# Recognizing the β-sheet face of ribosomal protein bS6

An exposed β-sheet poses a mixed chemical problem: a partner must cover its nonpolar side chains without leaving the neighbouring charges and backbone groups stripped of water and unpaired. The target here is small ribosomal subunit protein bS6 from Protochlamydia amoebophila, and the site is a set of strands, bearing both aliphatic and charged residues, bordered by loops and helices. Its partner is a 76-residue minibinder.

Target sequence: MSQKVQNLYEGMYVISATLSDDARHKALDRIQTGITGHGGEIKKLHEQGRRRLAYEIDGHREGYYYLVYFTAPSSAISDLWQEYHLNEDLIRFITLRTDEVMEKIEFKTLDEQQ

Starting binder sequence: GKEEFEARDPLGGKIVKIYRWRDEDSGSKVVRLVFEDGSWLQLEQQENEPARYRSSNLKLSKKELRAALRYAALFL

Modelled complex:
Amino acid sequence: MSQKVQNLYEGMYVISATLSDDARHKALDRIQTGITGHGGEIKKLHEQGRRRLAYEIDGHREGYYYLVYFTAPSSAISDLWQEYHLNEDLIRFITLRTDEVMEKIEFKTLDEQQ
Amino acid sequence: GKEEFEARDPLGGKIVKIYRWRDEDSGSKVVRLVFEDGSWLQLEQQENEPARYRSSNLKLSKKELRAALRYAALFL
């Protein structure tokens, strides 16, 4: 019997900049629907915008950065991981367990950090 | 090329080395950031699990820590 412990997570998602705006929003919706479809709840979405990557990832030099705070049962993380690896629109993703939702996020650009 | 780095430190130059490897026992992908004061931050990702991190004693704000982790994730 699987455990239904709900944990808070921070997910970073880098979505391909080669998508149209419509396709990108659908990809973001798919990520959020995937979370809720596995028993999770979206707590906060931060749209960080289109940014140049620090280096080329799988042929991409730019991506759209999103941070999603969500709760989910721990079992959902494995399922989401597998879905994310099949998702060609996701350049990178990371899921970290966290104890708090960040209400304000400033994501420094490469230009701002020079 | 597959990996073209502009090694732009989100913390203004505090990161002096970046290592990446795969742990053969666990299969985890690992990235370690080493800071100018000799401290370090390590991001680890196993299949089907949330990423984890560990560190030495760091003098980073919560915002800086999260920025460093997001930067490390790009190297996984």

Every structure and outcome below reflects a computational prediction of the interface, and none is a laboratory measurement. Each step makes substitutions in the best binder so far, called the parent, and is judged against it.

## 1. Leu11→Arg, Ala51→Pro and Ala73→Asp

This variant is predicted to be less able to bind the target. In the parent, Ala51 lies against target Ile94 and Leu96 and forms a backbone hydrogen bond with target Thr95. Binder Ala73 meets target Met12 and Ile94, while Leu11 has no steady partner. The variant cannot be placed reliably and is dropped. Proline lacks an amide hydrogen and aspartate is costly to bury, so either could be responsible.

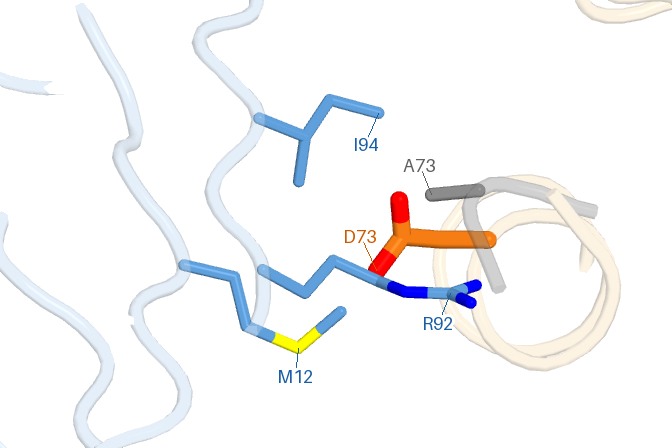
Ala73→Asp is shown with target Met12, Arg92 and Ile94, with the old side chain in gray, the new in orange and target residues in blue. Here and below, any dashes link polar atoms that lie close in one sampled model; the discussion ignores those that don't recur across predictions.

## 2. Arg70→Lys and Ala73→Val

Should these substitutions be made, recognition is expected to continue essentially unaltered. Lys70 gives up arginine's salt bridge to target Glu10 and contact with Leu67, but keeps target Met12, reaches Phe107 and hydrogen-bonds to Gln48. Val73 retains target Ile94 but not Met12. Binder Arg66 takes over the bridge to Glu10, which may offset the losses. The parent is retained.

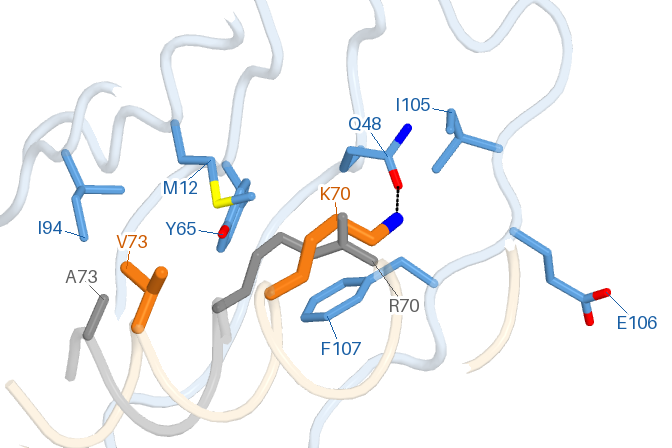
Arg70→Lys and Ala73→Val are shown with target Met12, Gln48, Ile94 and Phe107.

## 3. Glu47→Pro and Leu74→Gln

Once this pair is introduced, the modelled interaction strengthens. Pro47 rests on target Trp81, which glutamate only grazed, and binder Asn48 gains a hydrogen bond to target Ser78. Gln74, like leucine, makes only glancing contacts. Proline may steady the loop while offering its ring to the indole, although its effect is not isolated. Both substitutions are carried forward.

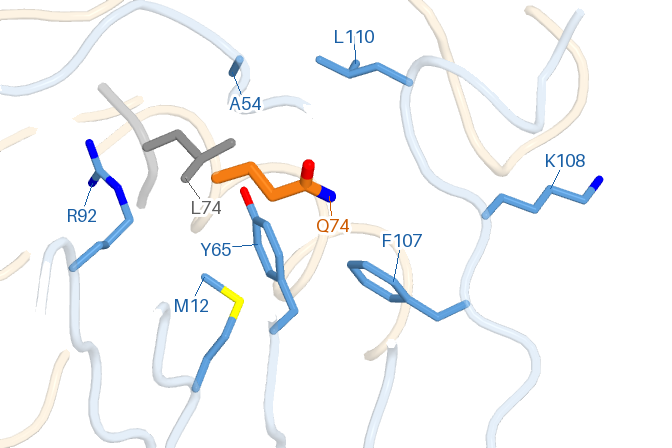
Leu74→Gln is shown among target Met12, Ala54, Tyr65, Arg92, Phe107 and Leu110.

## 4. Leu76→Glu

The Leu76→Glu variant is predicted to be far less able to bind. The parent's terminal leucine covers target Ile94 while its backbone hydrogen-bonds to target Tyr55 and Arg92. With glutamate, no dependable binding arrangement emerges. A charged side chain probably cannot replace the nonpolar cover, even with an arginine nearby. The parent keeps leucine.

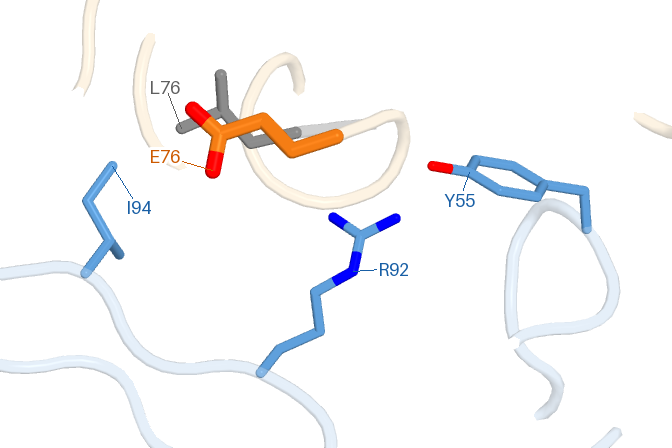
Leu76→Glu is shown with target Tyr55, Arg92 and Ile94.

## 5. Asp9→Glu, Pro47→Glu and Arg66→Gln

Should these changes be made, predicted recognition deteriorates. Position 9 loses its backbone hydrogen bond to target Gln113. Gln66 keeps target Thr98 and Met102 but loses the bond to Tyr69. Glu47 still meets target Trp81, yet binder Asn48 releases target Ser78. Several small losses may add up, and the parent stands.

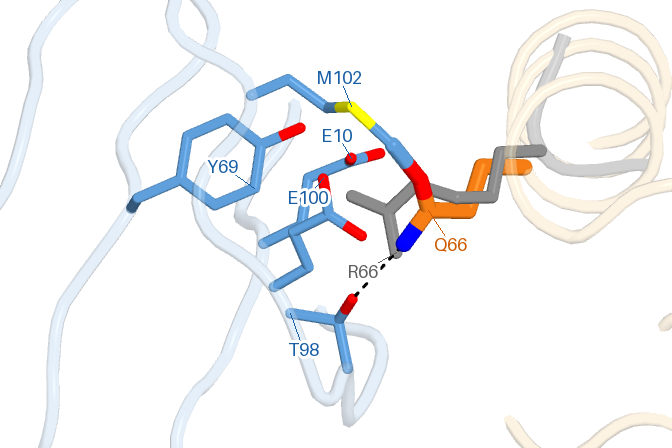
Arg66→Gln is shown with target Glu10, Tyr69, Thr98 and Met102.

## 6. Arg20→Leu

Once Arg20→Leu is introduced, the computed interaction weakens. Arginine extends from the binder's second strand to lie against target Tyr55, which leucine scarcely reaches. New hydrogen bonds to that tyrosine from binder Arg22 and the Phe75 backbone do not compensate. Arginine's length and flat cationic group probably suit the aromatic ring better, and it stays.

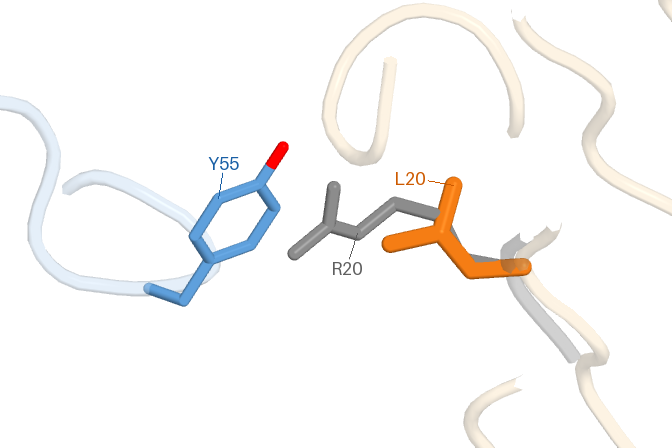
Arg20→Leu is shown beside target Tyr55.

## 7. Pro50→Ala

The Pro50→Ala variant is predicted to be better able to bind. This loop position keeps target Tyr9 and exchanges Ile77 for Thr95, on the target strand that pairs with binder Ala51. A smaller, less constrained residue may let the loop settle against that strand. The variant becomes the parent.

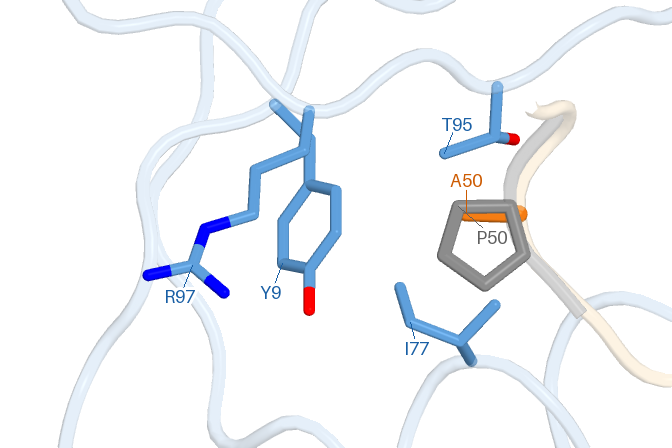
Pro50→Ala is shown with target Tyr9, Ile77, Thr95 and Arg97.

## 8. Phe75→Trp

Should Phe75→Trp be made, recognition is expected to remain much the same. Either ring, at the end of the binder helix, leans on target Ala54. Target Tyr55 gains a hydrogen bond from binder Arg20 but loses contact with binder Phe5. The larger ring appears to add nothing overall and is not adopted.

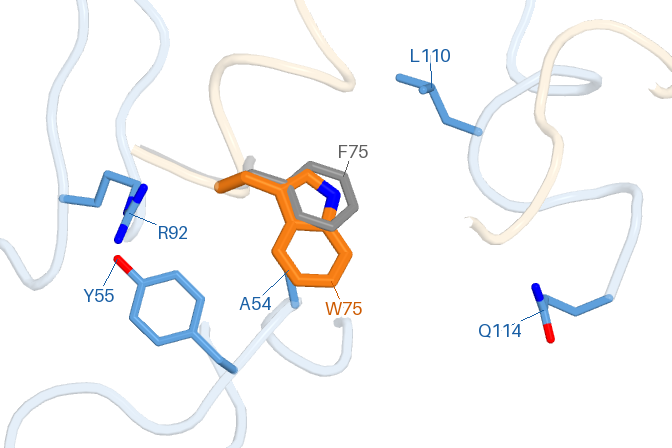
Phe75→Trp is shown with target Ala54, Tyr55, Arg92 and Leu110.

## 9. Gln45→Asp and Phe75→Tyr

Once these substitutions are introduced, the predicted interaction strengthens. Asp45, on the fourth strand, sits against target Ile94, which glutamine only brushed. Tyr75 keeps target Ala54, and binder Arg20 again gains a hydrogen bond to target Tyr55, now without the loss of Phe5's contact. Either substitution could supply the benefit, and both enter the parent.

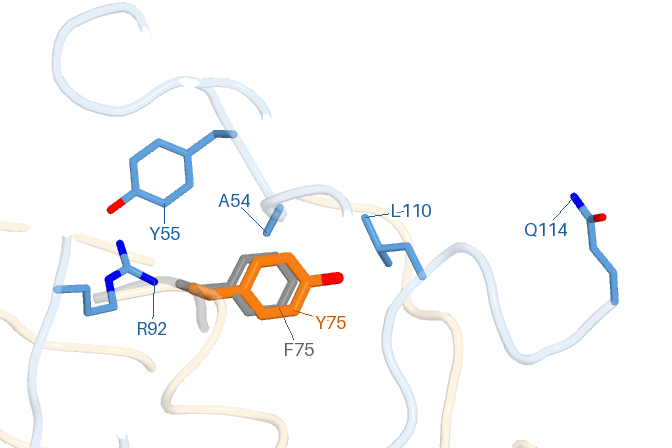
Phe75→Tyr is shown with target Ala54, Tyr55, Arg92 and Leu110.

## 10. Pro47→Phe, Glu49→Tyr and Leu76→Phe

This variant is predicted to be much less able to bind. In the parent, Pro47 meets target Trp81, Glu49 skims target Ile77 and Leu76 covers target Ile94. The variant has no trustworthy docked structure, so new contacts cannot explain the result. The aromatic rings may crowd the interface, or the loop may need proline's rigidity. None is kept.

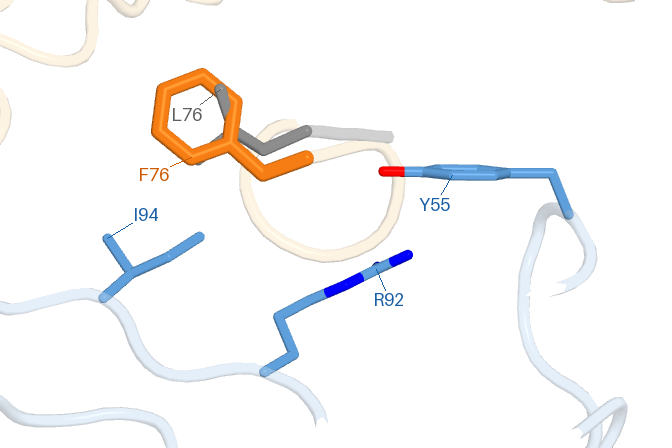
Leu76→Phe is shown with target Tyr55, Arg92 and Ile94.

## 11. Val34→Glu, Tyr71→Phe and Leu76→Ile

Should these changes be made, modelled recognition improves. Phe71 settles against target Leu110, which the more polar tyrosine hardly touched. Ile76 preserves the cover on target Ile94, and its backbone bonds to target Arg92 as well as Tyr55. Position 34 has no steady contact before or after. Better nonpolar fit is a plausible cause, though the credit cannot be divided. All three are carried forward.

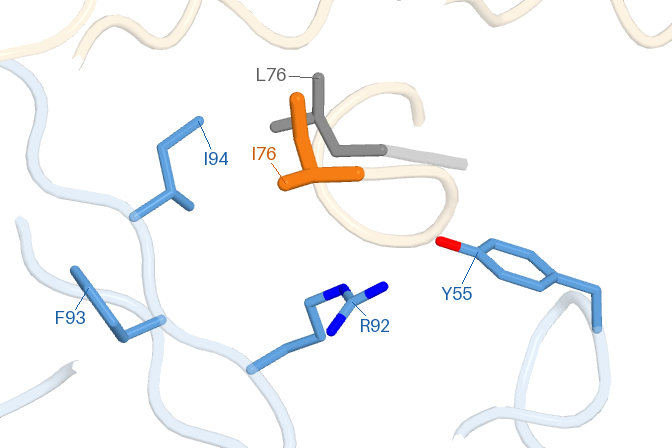
Leu76→Ile is shown with target Tyr55, Arg92, Phe93 and Ile94.

## 12. Arg20→Gly, Lys62→Tyr and Arg66→Tyr

Once this set is introduced, the computed interaction weakens. Gly20 abandons target Tyr55, and the salt bridges from Lys62 to target Asp99 and from Arg66 to target Glu10 disappear. The tyrosines find new hydrogen bonds and packing around target Thr98, apparently too little in exchange. Step 6 makes the loss of Arg20 a likely contributor. The parent is unchanged.

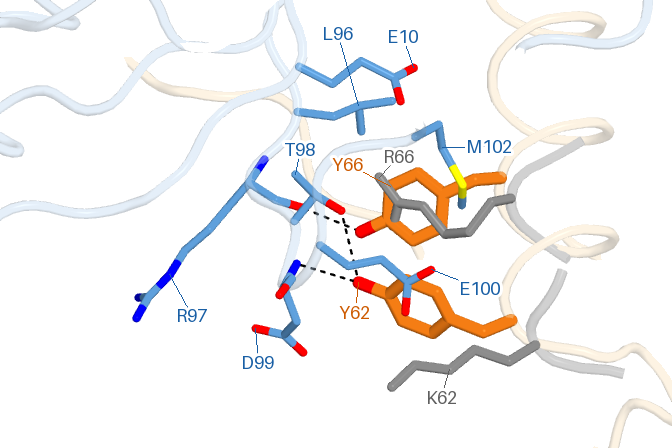
Arg66→Tyr and Lys62→Tyr are shown with target Glu10, Leu96, Arg97, Thr98, Asp99, Glu100 and Met102.

## 13. Leu43→Ile, Ala51→Gln and Gln74→Ser

This variant is expected to be far less able to bind. The parent's Leu43 and Ala51 both contact target Ile94 and Leu96, and Gln74 now lies against target Phe107. No reliable complex is obtained, and the variant is discarded. As in step 1, replacing Ala51 may disturb a close backbone pairing, but neither step tests that position alone.

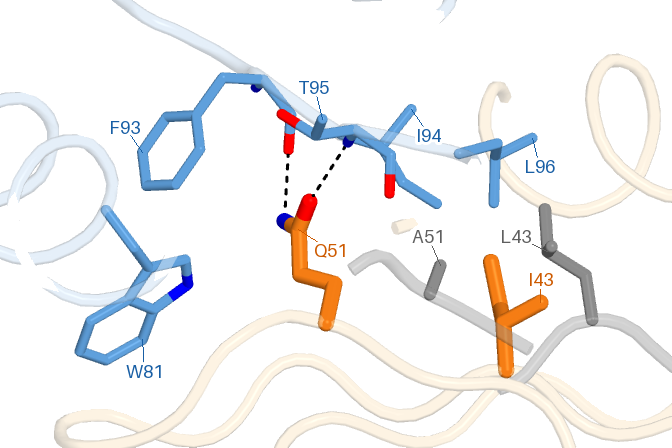
Ala51→Gln and Leu43→Ile are shown with target Trp81, Phe93, Ile94, Thr95 and Leu96.

## 14. Arg8→Lys

Should Arg8→Lys be made, predicted recognition continues about as before. Lysine keeps this loop's contact with target Leu110 and loses that with Gln113, suggesting that the aliphatic stem common to both side chains is sufficient. The parent keeps arginine.

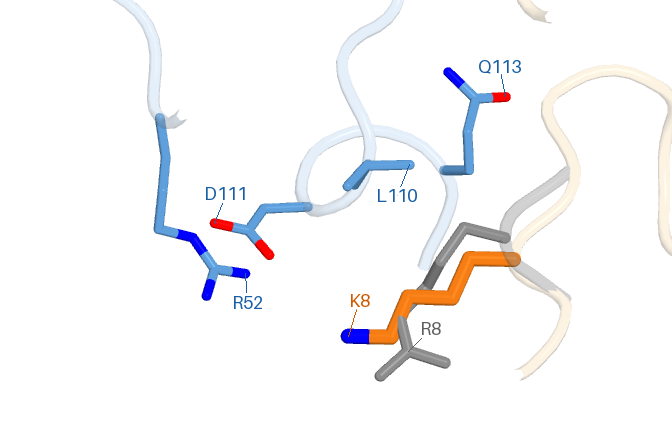
Arg8→Lys is shown with target Arg52, Leu110, Asp111 and Gln113.

## 15. Asp9→Leu, Asp45→Ile and Gln46→Val

Once these substitutions are introduced, the modelled interaction weakens sharply. Leu9 loses the backbone bond to target Gln113, while Ile45 still meets target Ile94 and Val46 still only grazes target Trp81. Elsewhere, binder Leu43 releases target Leu96 and binder Arg66 loses its bond to target Thr98, although binder Ala73 and Ile76 gain contacts. These modest shifts do not explain so large a decline. The parent stands.

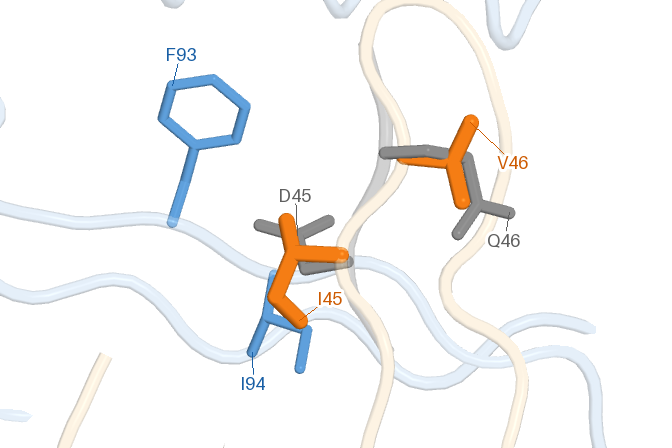
Asp45→Ile and Gln46→Val are shown with target Phe93 and Ile94.

## 16. Arg66→Trp

The Arg66→Trp variant is predicted to be about as able to bind as the parent. Tryptophan forfeits the salt bridge to target Glu10 and the hydrogen bond to Thr98, but spreads over both residues and target Leu96. Binder Arg70 also gains a bond to target Tyr69. The gains seem to balance the losses, and arginine is retained.

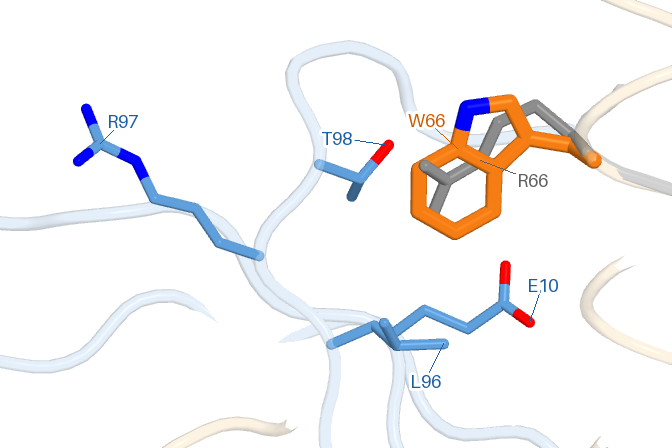
Arg66→Trp is shown with target Glu10, Leu96, Arg97 and Thr98.

## What the site asks of a binder

The best design is the parent formed in step 11, which is predicted to bind far better than the starting design, with a confidently modelled interface. It carries Val34→Glu, Gln45→Asp, Glu47→Pro, Pro50→Ala, Tyr71→Phe, Leu74→Gln, Phe75→Tyr and Leu76→Ile.

Final binder sequence: GKEEFEARDPLGGKIVKIYRWRDEDSGSKVVRLEFEDGSWLQLEDQPNEAARYRSSNLKLSKKELRAALRFAAQYI

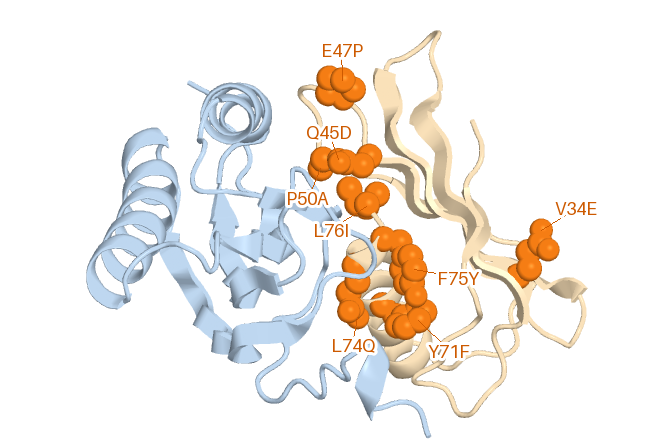
The final complex is shown with the target in pale blue, the binder in pale orange and side chains that differ from the start as orange spheres.

The predictions favor compact nonpolar cover for target Ile94 and Leu96, supplied by binder Leu43, Ala51 and Ile76. Backbone hydrogen bonds secure this patch, from Ala51 to target Thr95 and from Ile76 to target Tyr55 and Arg92. Single substitutions give the clearest preferences: arginine over leucine at binder position 20, alanine over proline at 50, and an aliphatic residue over an acid at 76. Binder Pro47 against target Trp81, binder Phe71 against target Leu110, and the binder's Asp45 and Tyr75 are favored only as parts of combinations.

Other binder positions appear more tolerant, accepting lysine at 8 and tryptophan at 66 or 75. The predictions argue against shortening Arg20 or placing an acidic side chain at 76. With less certainty, because the changes come in groups, they also discourage replacing Ala51 or Asp9, putting an acid at 73, adding aromatic bulk at 47, 49 and 76, or making positions 45 and 46 hydrophobic.